# A minibinder against Streptomyces chorismate mutase

The binder covered a mostly helical surface of Streptomyces chorismate mutase, where tyrosine and leucine side chains lay among serines and charged residues.

Target sequence: MSAALDVAAPVTQAPQPVPASAGEQEVRARLAELDGQIITMVLRRAELARYDQSSRRLSGLPASELAWENAVLGRYADALGRQGADIGRALLTLSRLPPPYPSAGRGPSRAE

Starting binder: NKEVARELHRILLEILALVESGGDPREKARKISRKLRRIRRIFERHRGNPEAVEAIEIMLRFLVSVIENPEPKREAREILEEVLRHRRAQQ

Backbone model:
């Protein structure tokens, strides 16, 4: 059999001409870059959403509102179709601030 | 407190506008740094209010993620570390 016979090209040292399968690898690398950008934006959205919730609590308001969350789901569904609502739901879950403690923890809550 | 929340909200929006604007990166960096120092002063004034400190922490985490210029980004991280140390000391 043709065991170690045609491996001549030194693949590790210098760039080689790009074959068709290397072109497929380039597309995958670009997808990975896009995934990195998406993850970054998801994390930024989550932090900003948690800040919004925290700022609302500081102002004496409920941290989140059902109407606002439904608007987010609608926005994603309108832009991305049915699966967009699933994406929007996941984003809301990732960004949820924990519920306020039921009057425990901080002592008398610092009565507003 | 409503006043604190409004002040933080204003500063956040001002920084975001600067991050998104064009123009001289050094000038943007200086303006962002001045606003970060306002956040530090609010933290110092309100460090006895856990809800304010929490909002400031989360705001700073977000700002670290969006500020790309190295100098104000580093400054935002330094303030965040200060806030986090304060929260641990309150445990």
């Amino acid at each position: 059999m043709s065991a170690a016979l045609d491996v001549a090209a030194p693949v590790t040292q210098a760039p080689q001409p790009v074959p068709a399968s290397a072109g497929e690898q380039e597309v995958r690398a670009r997808l990975a870059e896009l995934d990195g950008q998406i993850i970054t934006m998801v994390l930024r959205r989550a932090e900003l959403a948690r800040y919004d919730q925290s700022s609302r609590r500081l102002s004496g308001l409920p941290a989140s509102e059902l109407a606002w969350e439904n608007a987010v789901l609608g926005r994603y569904a309108d832009a991305l179709g049915r699966q967009g609502a699933d994406i929007g739901r996941a984003l809301l879950t990732l960004s949820r601030l924990p519920p306020p403690y039921p009057s425990a923890g901080r002592g008398p809550s610092r009565a507003e | 407190n409503k006043e604190v929340a409004r002040e933080l909200h204003r500063i956040l929006l001002e920084i975001l506008a600067l991050v998104e604007s064009g123009g001289d990166p050094r000038e943007k960096a200086r303006k962002i740094s001045r606003k970060l120092r306002r956040i530090r002063r609010i933290f110092e004034r309100h460090r006895g209010n856990p809800e304010a400190v929490e909002a400031i922490e989360i705001m700073l985490r977000f700002l670290v993620s969006v500020i790309e210029n190295p100098e104000p980004k580093r400054e935002a991280r330094e303030i965040l570390e200060e806030v986090l140390r304060h929260r641990r000391a309150q445990q």

The covered stretch of the target ran from Arg44 to Ser59, and the 91-residue binder met it with helices 1 and 3. All structures and binding outcomes here were computed, not measured. Each mutant was compared with the parent sequence, meaning the best design up to that point.

## 1. L12F

Binder Leu12, in helix 1, rested against the target's Tyr51. Phenylalanine was predicted to be tolerated, with no clear gain, and was not kept. The ring also reached target Leu48, so there appeared to be room for it but little benefit.

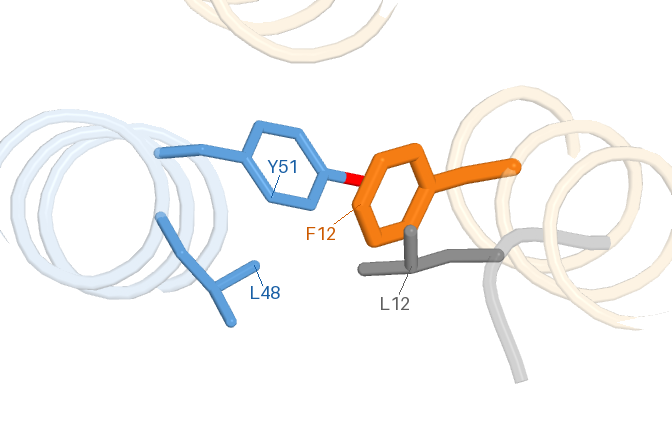
L12F beside target Leu48 and Tyr51, with the old side chain gray, the new one orange and target residues blue. The close-ups each come from a single predicted structure, whose polar contacts are dashed; the discussion ignores those that don't recur across predictions.

## 2. N1M/S65Q

Binder Asn1 grazed the target's Leu58 and Ser59, while Ser65 in helix 3 made a backbone hydrogen bond with target Arg44. The calculation strongly disfavored the pair. No reliable pose emerged, and the two effects could not be separated.

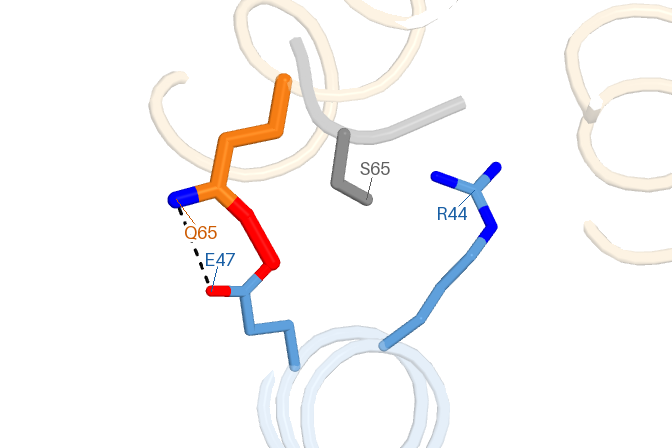
S65Q with target Arg44 and Glu47.

## 3. V4W/E51Y/A55L/S65Q

Binder Val4 and Glu51 lay against the target's Leu58, while Ala55 and Ser65 had backbone hydrogen bonds with target Ser54 and Arg44, respectively. Predicted binding was much weaker, and the complex could not be modelled with confidence. Every replacement added bulk, so crowding was a plausible cause.

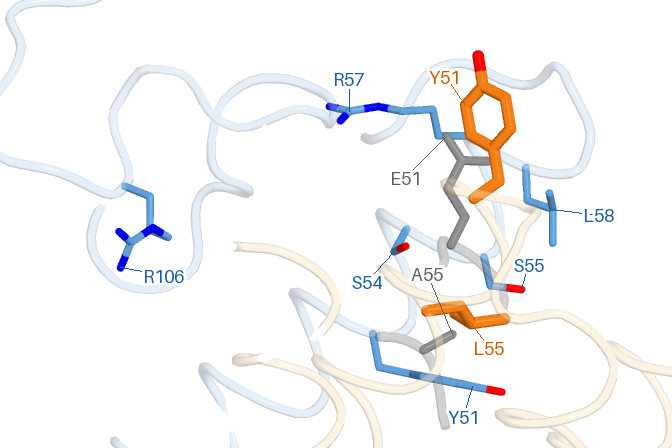
A55L and E51Y near target Tyr51, Ser54, Arg57 and Leu58.

## 4. A55L

Here binder Ala55, the helix 3 partner of target Ser54, was replaced alone. The predicted effect was negative. Leucine touched the target's Tyr51, Ser54 and Ser55, but the backbone hydrogen bond disappeared and binder Ala52 lost contact with target Leu58. The larger side chain may have held the helices apart.

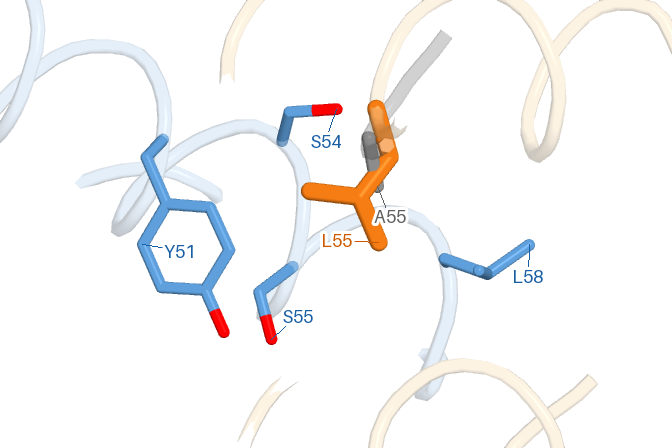
A55L among target Tyr51, Ser54, Ser55 and Leu58.

## 5. A5V/M59I

Binder Ala5 in helix 1 contacted the target's Leu58, and Met59 in helix 3 contacted its Tyr51. This mutant was favored by the calculation and became the parent sequence. Val5 added a contact with target Ser55, Ile59 stayed on Tyr51, and binder Glu54 gained a hydrogen bond to target Ser54. Valine may have filled a small gap, although neither replacement was tested alone.

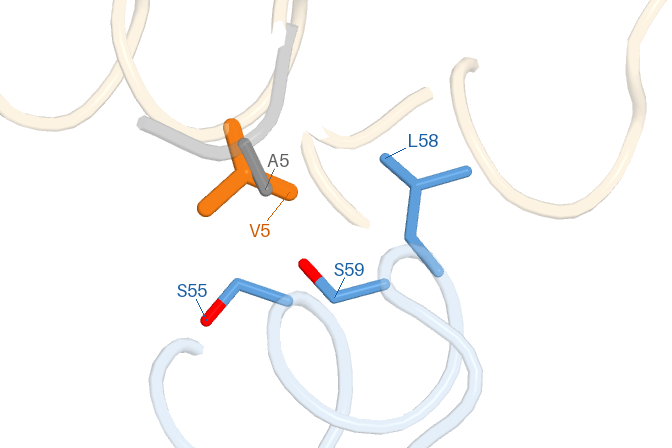
A5V facing target Ser55, Leu58 and Ser59.

## 6. A55F/S65D

Binder Ala55 and Ser65 held their backbone hydrogen bonds with target Ser54 and Arg44. Replacing both was predicted to be severely damaging, and no dependable pose was found. The ring may have been too large for position 55, and aspartate may have been repelled by the target's nearby Glu47.

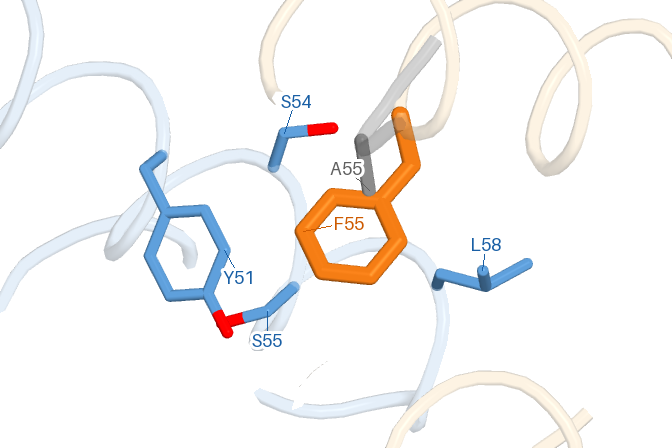
A55F near target Tyr51, Ser54, Ser55 and Leu58.

## 7. H9M/A52F

Binder His9 in helix 1 both leaned on and hydrogen-bonded to the target's Tyr51, while Ala52 in helix 3 touched target Leu58. The predicted effect was strongly negative, with no credible placement of the binder. Loss of histidine's polar ring, added bulk at 52, or both could have been responsible.

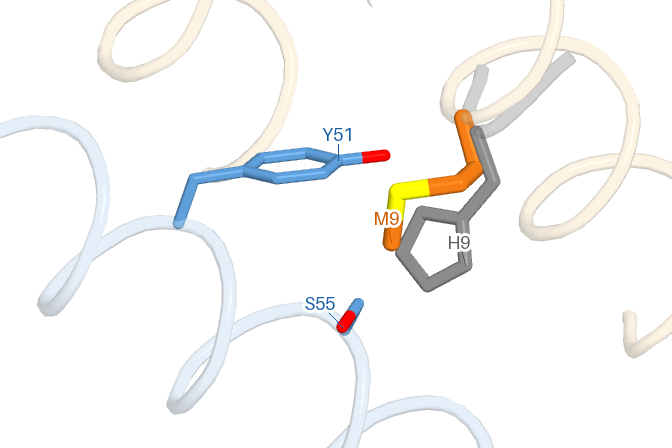
H9M beside target Tyr51 and Ser55.

## 8. H9F

This mutant changed only binder His9, the hydrogen-bonding partner of target Tyr51. Predicted binding fell sharply, and the pose became uncertain. Phenylalanine kept a flat ring but lacked histidine's nitrogens, suggesting that ring packing alone was not enough.

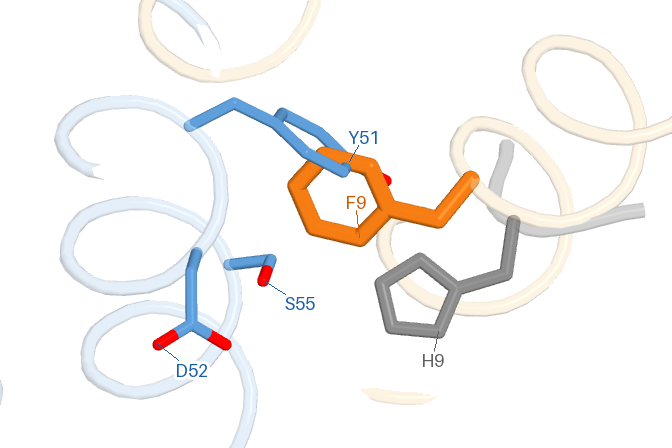
H9F laid onto the parent's pose, near target Tyr51, Asp52 and Ser55.

## 9. H9A/R26D/E51A/A55F

In the binder, His9 and Ala55 were hydrogen-bonded to target Tyr51 and Ser54, respectively. Glu51 skimmed the target's Ser54, Arg57 and Leu58, and Arg26 in helix 2 had no lasting contact. The set was heavily disfavored by the calculation and gave no trustworthy pose. Positions 9 and 55 were the likeliest causes, given their earlier sensitivity.

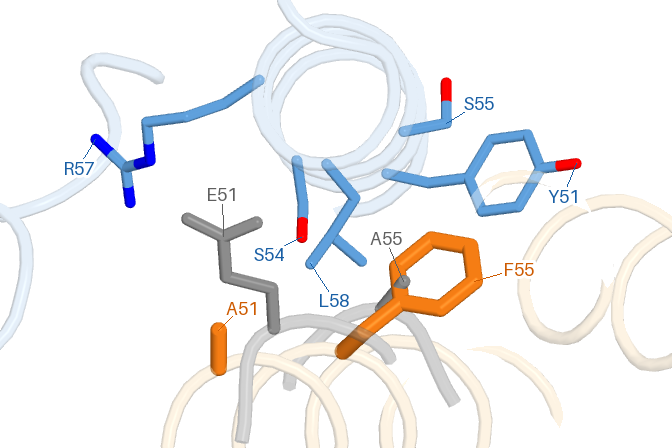
A55F and E51A with target Tyr51, Ser54, Arg57 and Leu58.

## 10. A52L/S65R

Binder Ala52 sat against target Leu58, and Ser65 had its backbone hydrogen bond with target Arg44. Predicted binding was far weaker. Leu52 still touched Leu58, and Arg65 traded the Arg44 bond for contact with target Leu43 and a salt bridge to target Glu47. However, binder Val4 left Leu58, and binder Glu54 lost both its hydrogen bond to target Ser54 and its salt bridge to target Arg57. The longer side chains may have shifted the binder, costing more than the new charge pair supplied.

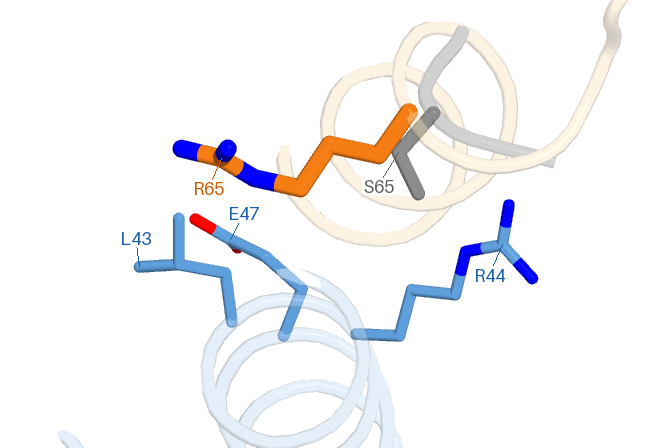
S65R with target Leu43, Arg44 and Glu47.

## 11. A55N

Binder Ala55, with its backbone hydrogen bond to target Ser54, was changed to a polar residue. Asparagine was predicted to be highly damaging and left the binder without a well-defined pose. Since nonpolar leucine had also been disfavored, size seemed the shared problem, perhaps compounded here by burying an amide.

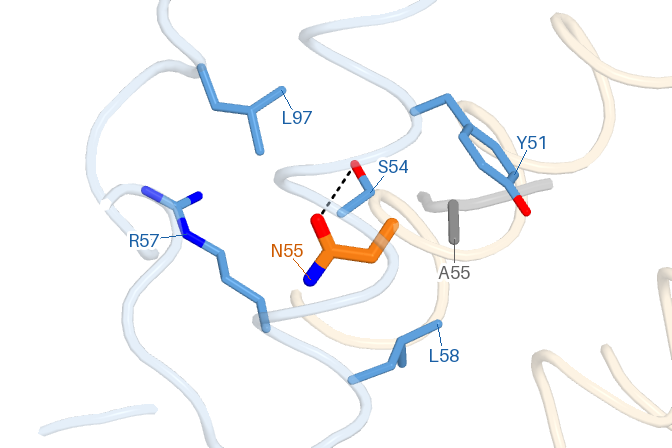
A55N near target Tyr51, Ser54, Arg57 and Leu58.

## 12. N1D/V5K/E51I/I59R

Binder Asn1 and Val5 contacted the target's Leu58, with Val5 also on its Ser55. Binder Glu51 brushed target Ser54, Arg57 and Leu58, and Ile59 lay on target Tyr51. The calculation disfavored this mutant by a wide margin and produced no convincing complex. Long, charged side chains at 5 and 59 probably suited these packing sites poorly, but neither was isolated.

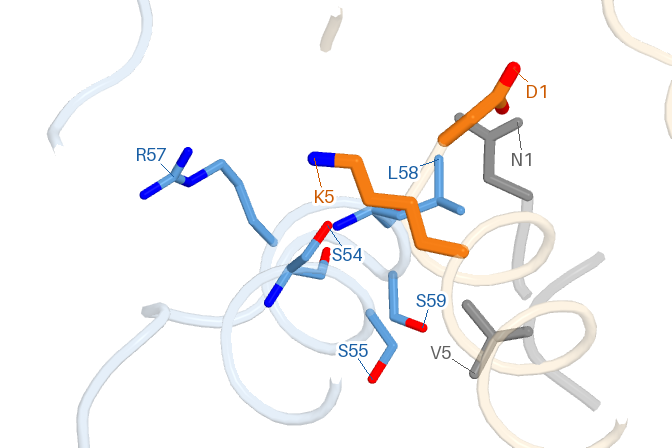
V5K and N1D laid onto the parent's pose, near target Ser55, Leu58 and Ser59.

## 13. P25E/E51D/A55F/V66S

Binder Pro25 made no steady contact, and Glu51 lightly touched target Ser54, Arg57 and Leu58. Binder Ala55 was bonded to target Ser54, and Val66 rested on target Arg44. The predicted effect was large and negative.

Phe55 kept the backbone hydrogen bond and met the target's Tyr51, Ser54, Ser55 and Leu58, while Asp51 lay against its Arg57 and Leu58. Binder Glu54 reached target Leu97 but lost its hydrogen bond to Ser54. Neither Glu25 nor Ser66 held the target, and binder His9 and Arg61 stopped packing against target Tyr51 and Glu47, respectively. Accommodating the ring may have loosened the surrounding interface.

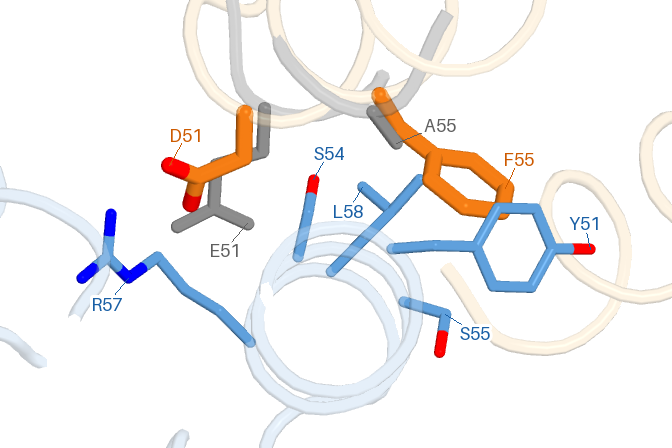
A55F and E51D among target Tyr51, Ser54, Arg57 and Leu58.

## 14. H9Y/F62L

Binder His9 engaged target Tyr51, and Phe62 in helix 3 covered the target's Arg44, Glu47 and Leu48. The pair was predicted to be very damaging, and no reliable pose remained. Tyrosine may have misplaced the polar group at 9, while leucine offered less surface at 62.

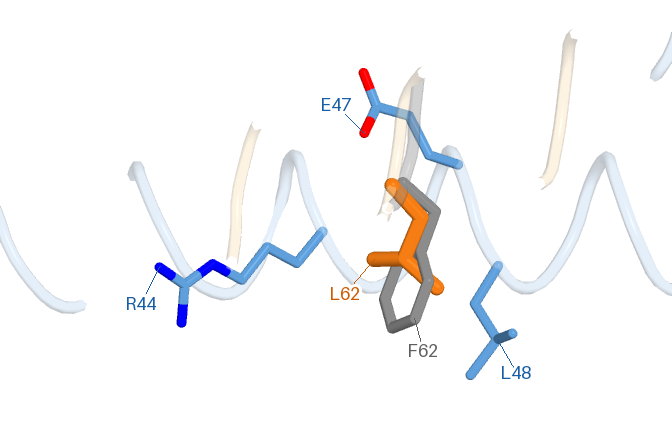
F62L laid onto the parent's pose, beside target Arg44, Glu47 and Leu48.

## 15. I58F

Binder Ile58, in helix 3, lay against the target's Arg50 and Tyr51. Phenylalanine was predicted to be advantageous and was carried forward. It kept those contacts and reached Leu97 in a target loop. Binder His9 gained a backbone hydrogen bond with target Tyr51, and binder Glu54 and Ala55 settled against target Ser54 and Tyr51, respectively. The broad ring apparently bridged the target's helix and loop better than isoleucine had.

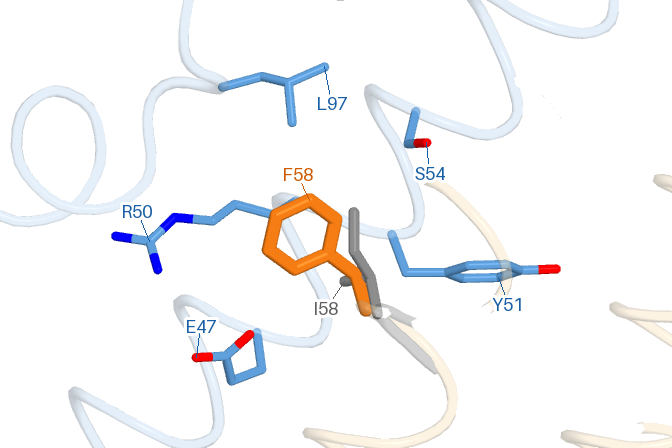
I58F with target Arg50, Tyr51 and Leu97.

## 16. H46N/E51L/F58W/I59M

Binder His46 in helix 2 had no stable contact, and Glu51 only skirted target Ser54, Arg57 and Leu58. Binder Phe58 touched target Arg50, Tyr51 and Leu97, and Ile59 touched Tyr51. Predicted binding was stronger, making this the new parent sequence.

Trp58 extended its reach to target Glu47, Leu51 nestled against target Arg57 and Leu58, and the restored Met59 stayed on Tyr51. Asn46 made no steady contact. Binder Ser65 gained a hydrogen bond to target Glu47, while Ala55 lost its backbone bond. Broader nonpolar packing was a plausible explanation, but no single replacement could be credited.

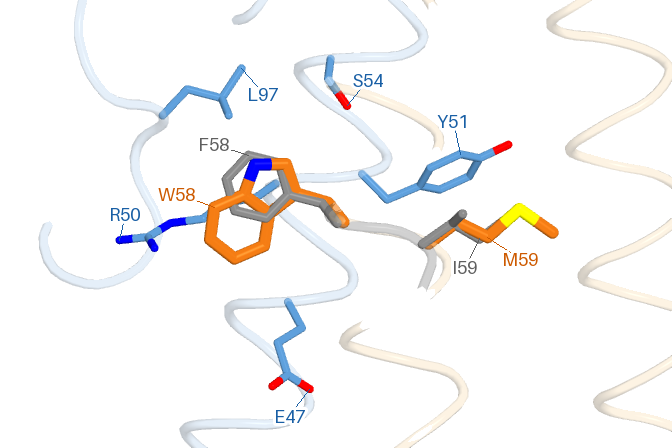
F58W and I59M near target Glu47, Arg50, Tyr51 and Leu97.

## 17. Q90A

Binder Gln90, in helix 4, had no persistent contact with the target. The predicted effect of alanine was neutral, and the parent sequence was retained. Ala90 made no steady contact either, which probably explained the lack of change.

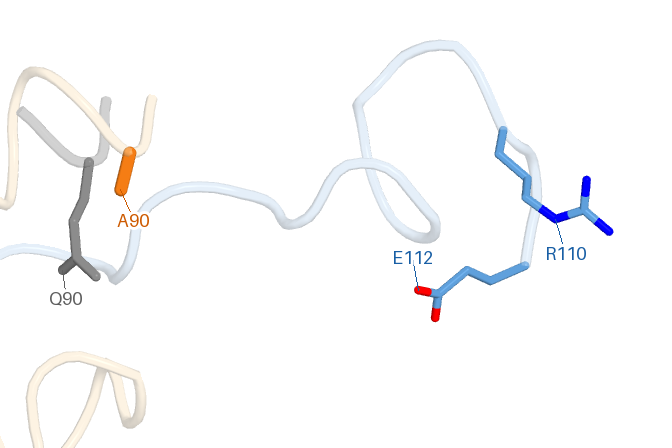
Q90A with target Arg110 and Glu112.

## What the predictions favored

Mutant 16 was the best design overall. It differed from the start by A5V/H46N/E51L/I58W and had a confidently modelled interface, with much stronger predicted binding.

Final binder: NKEVVRELHRILLEILALVESGGDPREKARKISRKLRRIRRIFERNRGNPLAVEAIEWMLRFLVSVIENPEPKREAREILEEVLRHRRAQQ

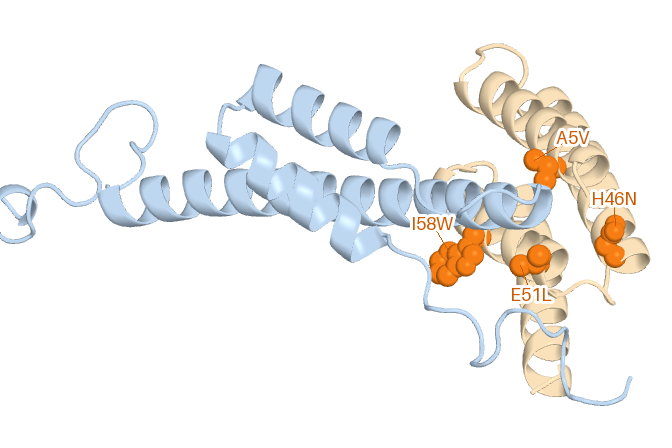
The final complex, with the target pale blue, the binder pale orange and side chains that differ from the start as orange spheres.

The predictions favored surrounding the target's Tyr51 with binder His9 and the nonpolar Leu8, Leu12, Ala55 and Met59, with isoleucine also accommodated at 59. A large aromatic residue at binder position 58, spanning target Arg50, Tyr51 and Leu97, was the only gain traced to a single replacement.

At one end of the site, the preferred design covered target Leu58 with aliphatic side chains at binder positions 4, 5, 51 and 52, and paired binder Glu54 with target Arg57. At the other, binder Arg61, Phe62, Ser65 and Val66 covered the patch formed by target Arg44, Glu47 and Leu48.

The clearest changes to avoid were enlarging binder Ala55 and replacing His9. Bulk at 52, charge at 5 or 59, and replacements at 62, 65 or 66 were disfavored only in combinations, so those warnings were less certain. Added bulk was favored where it reached new target surface without displacing the contacts that held the binder in place.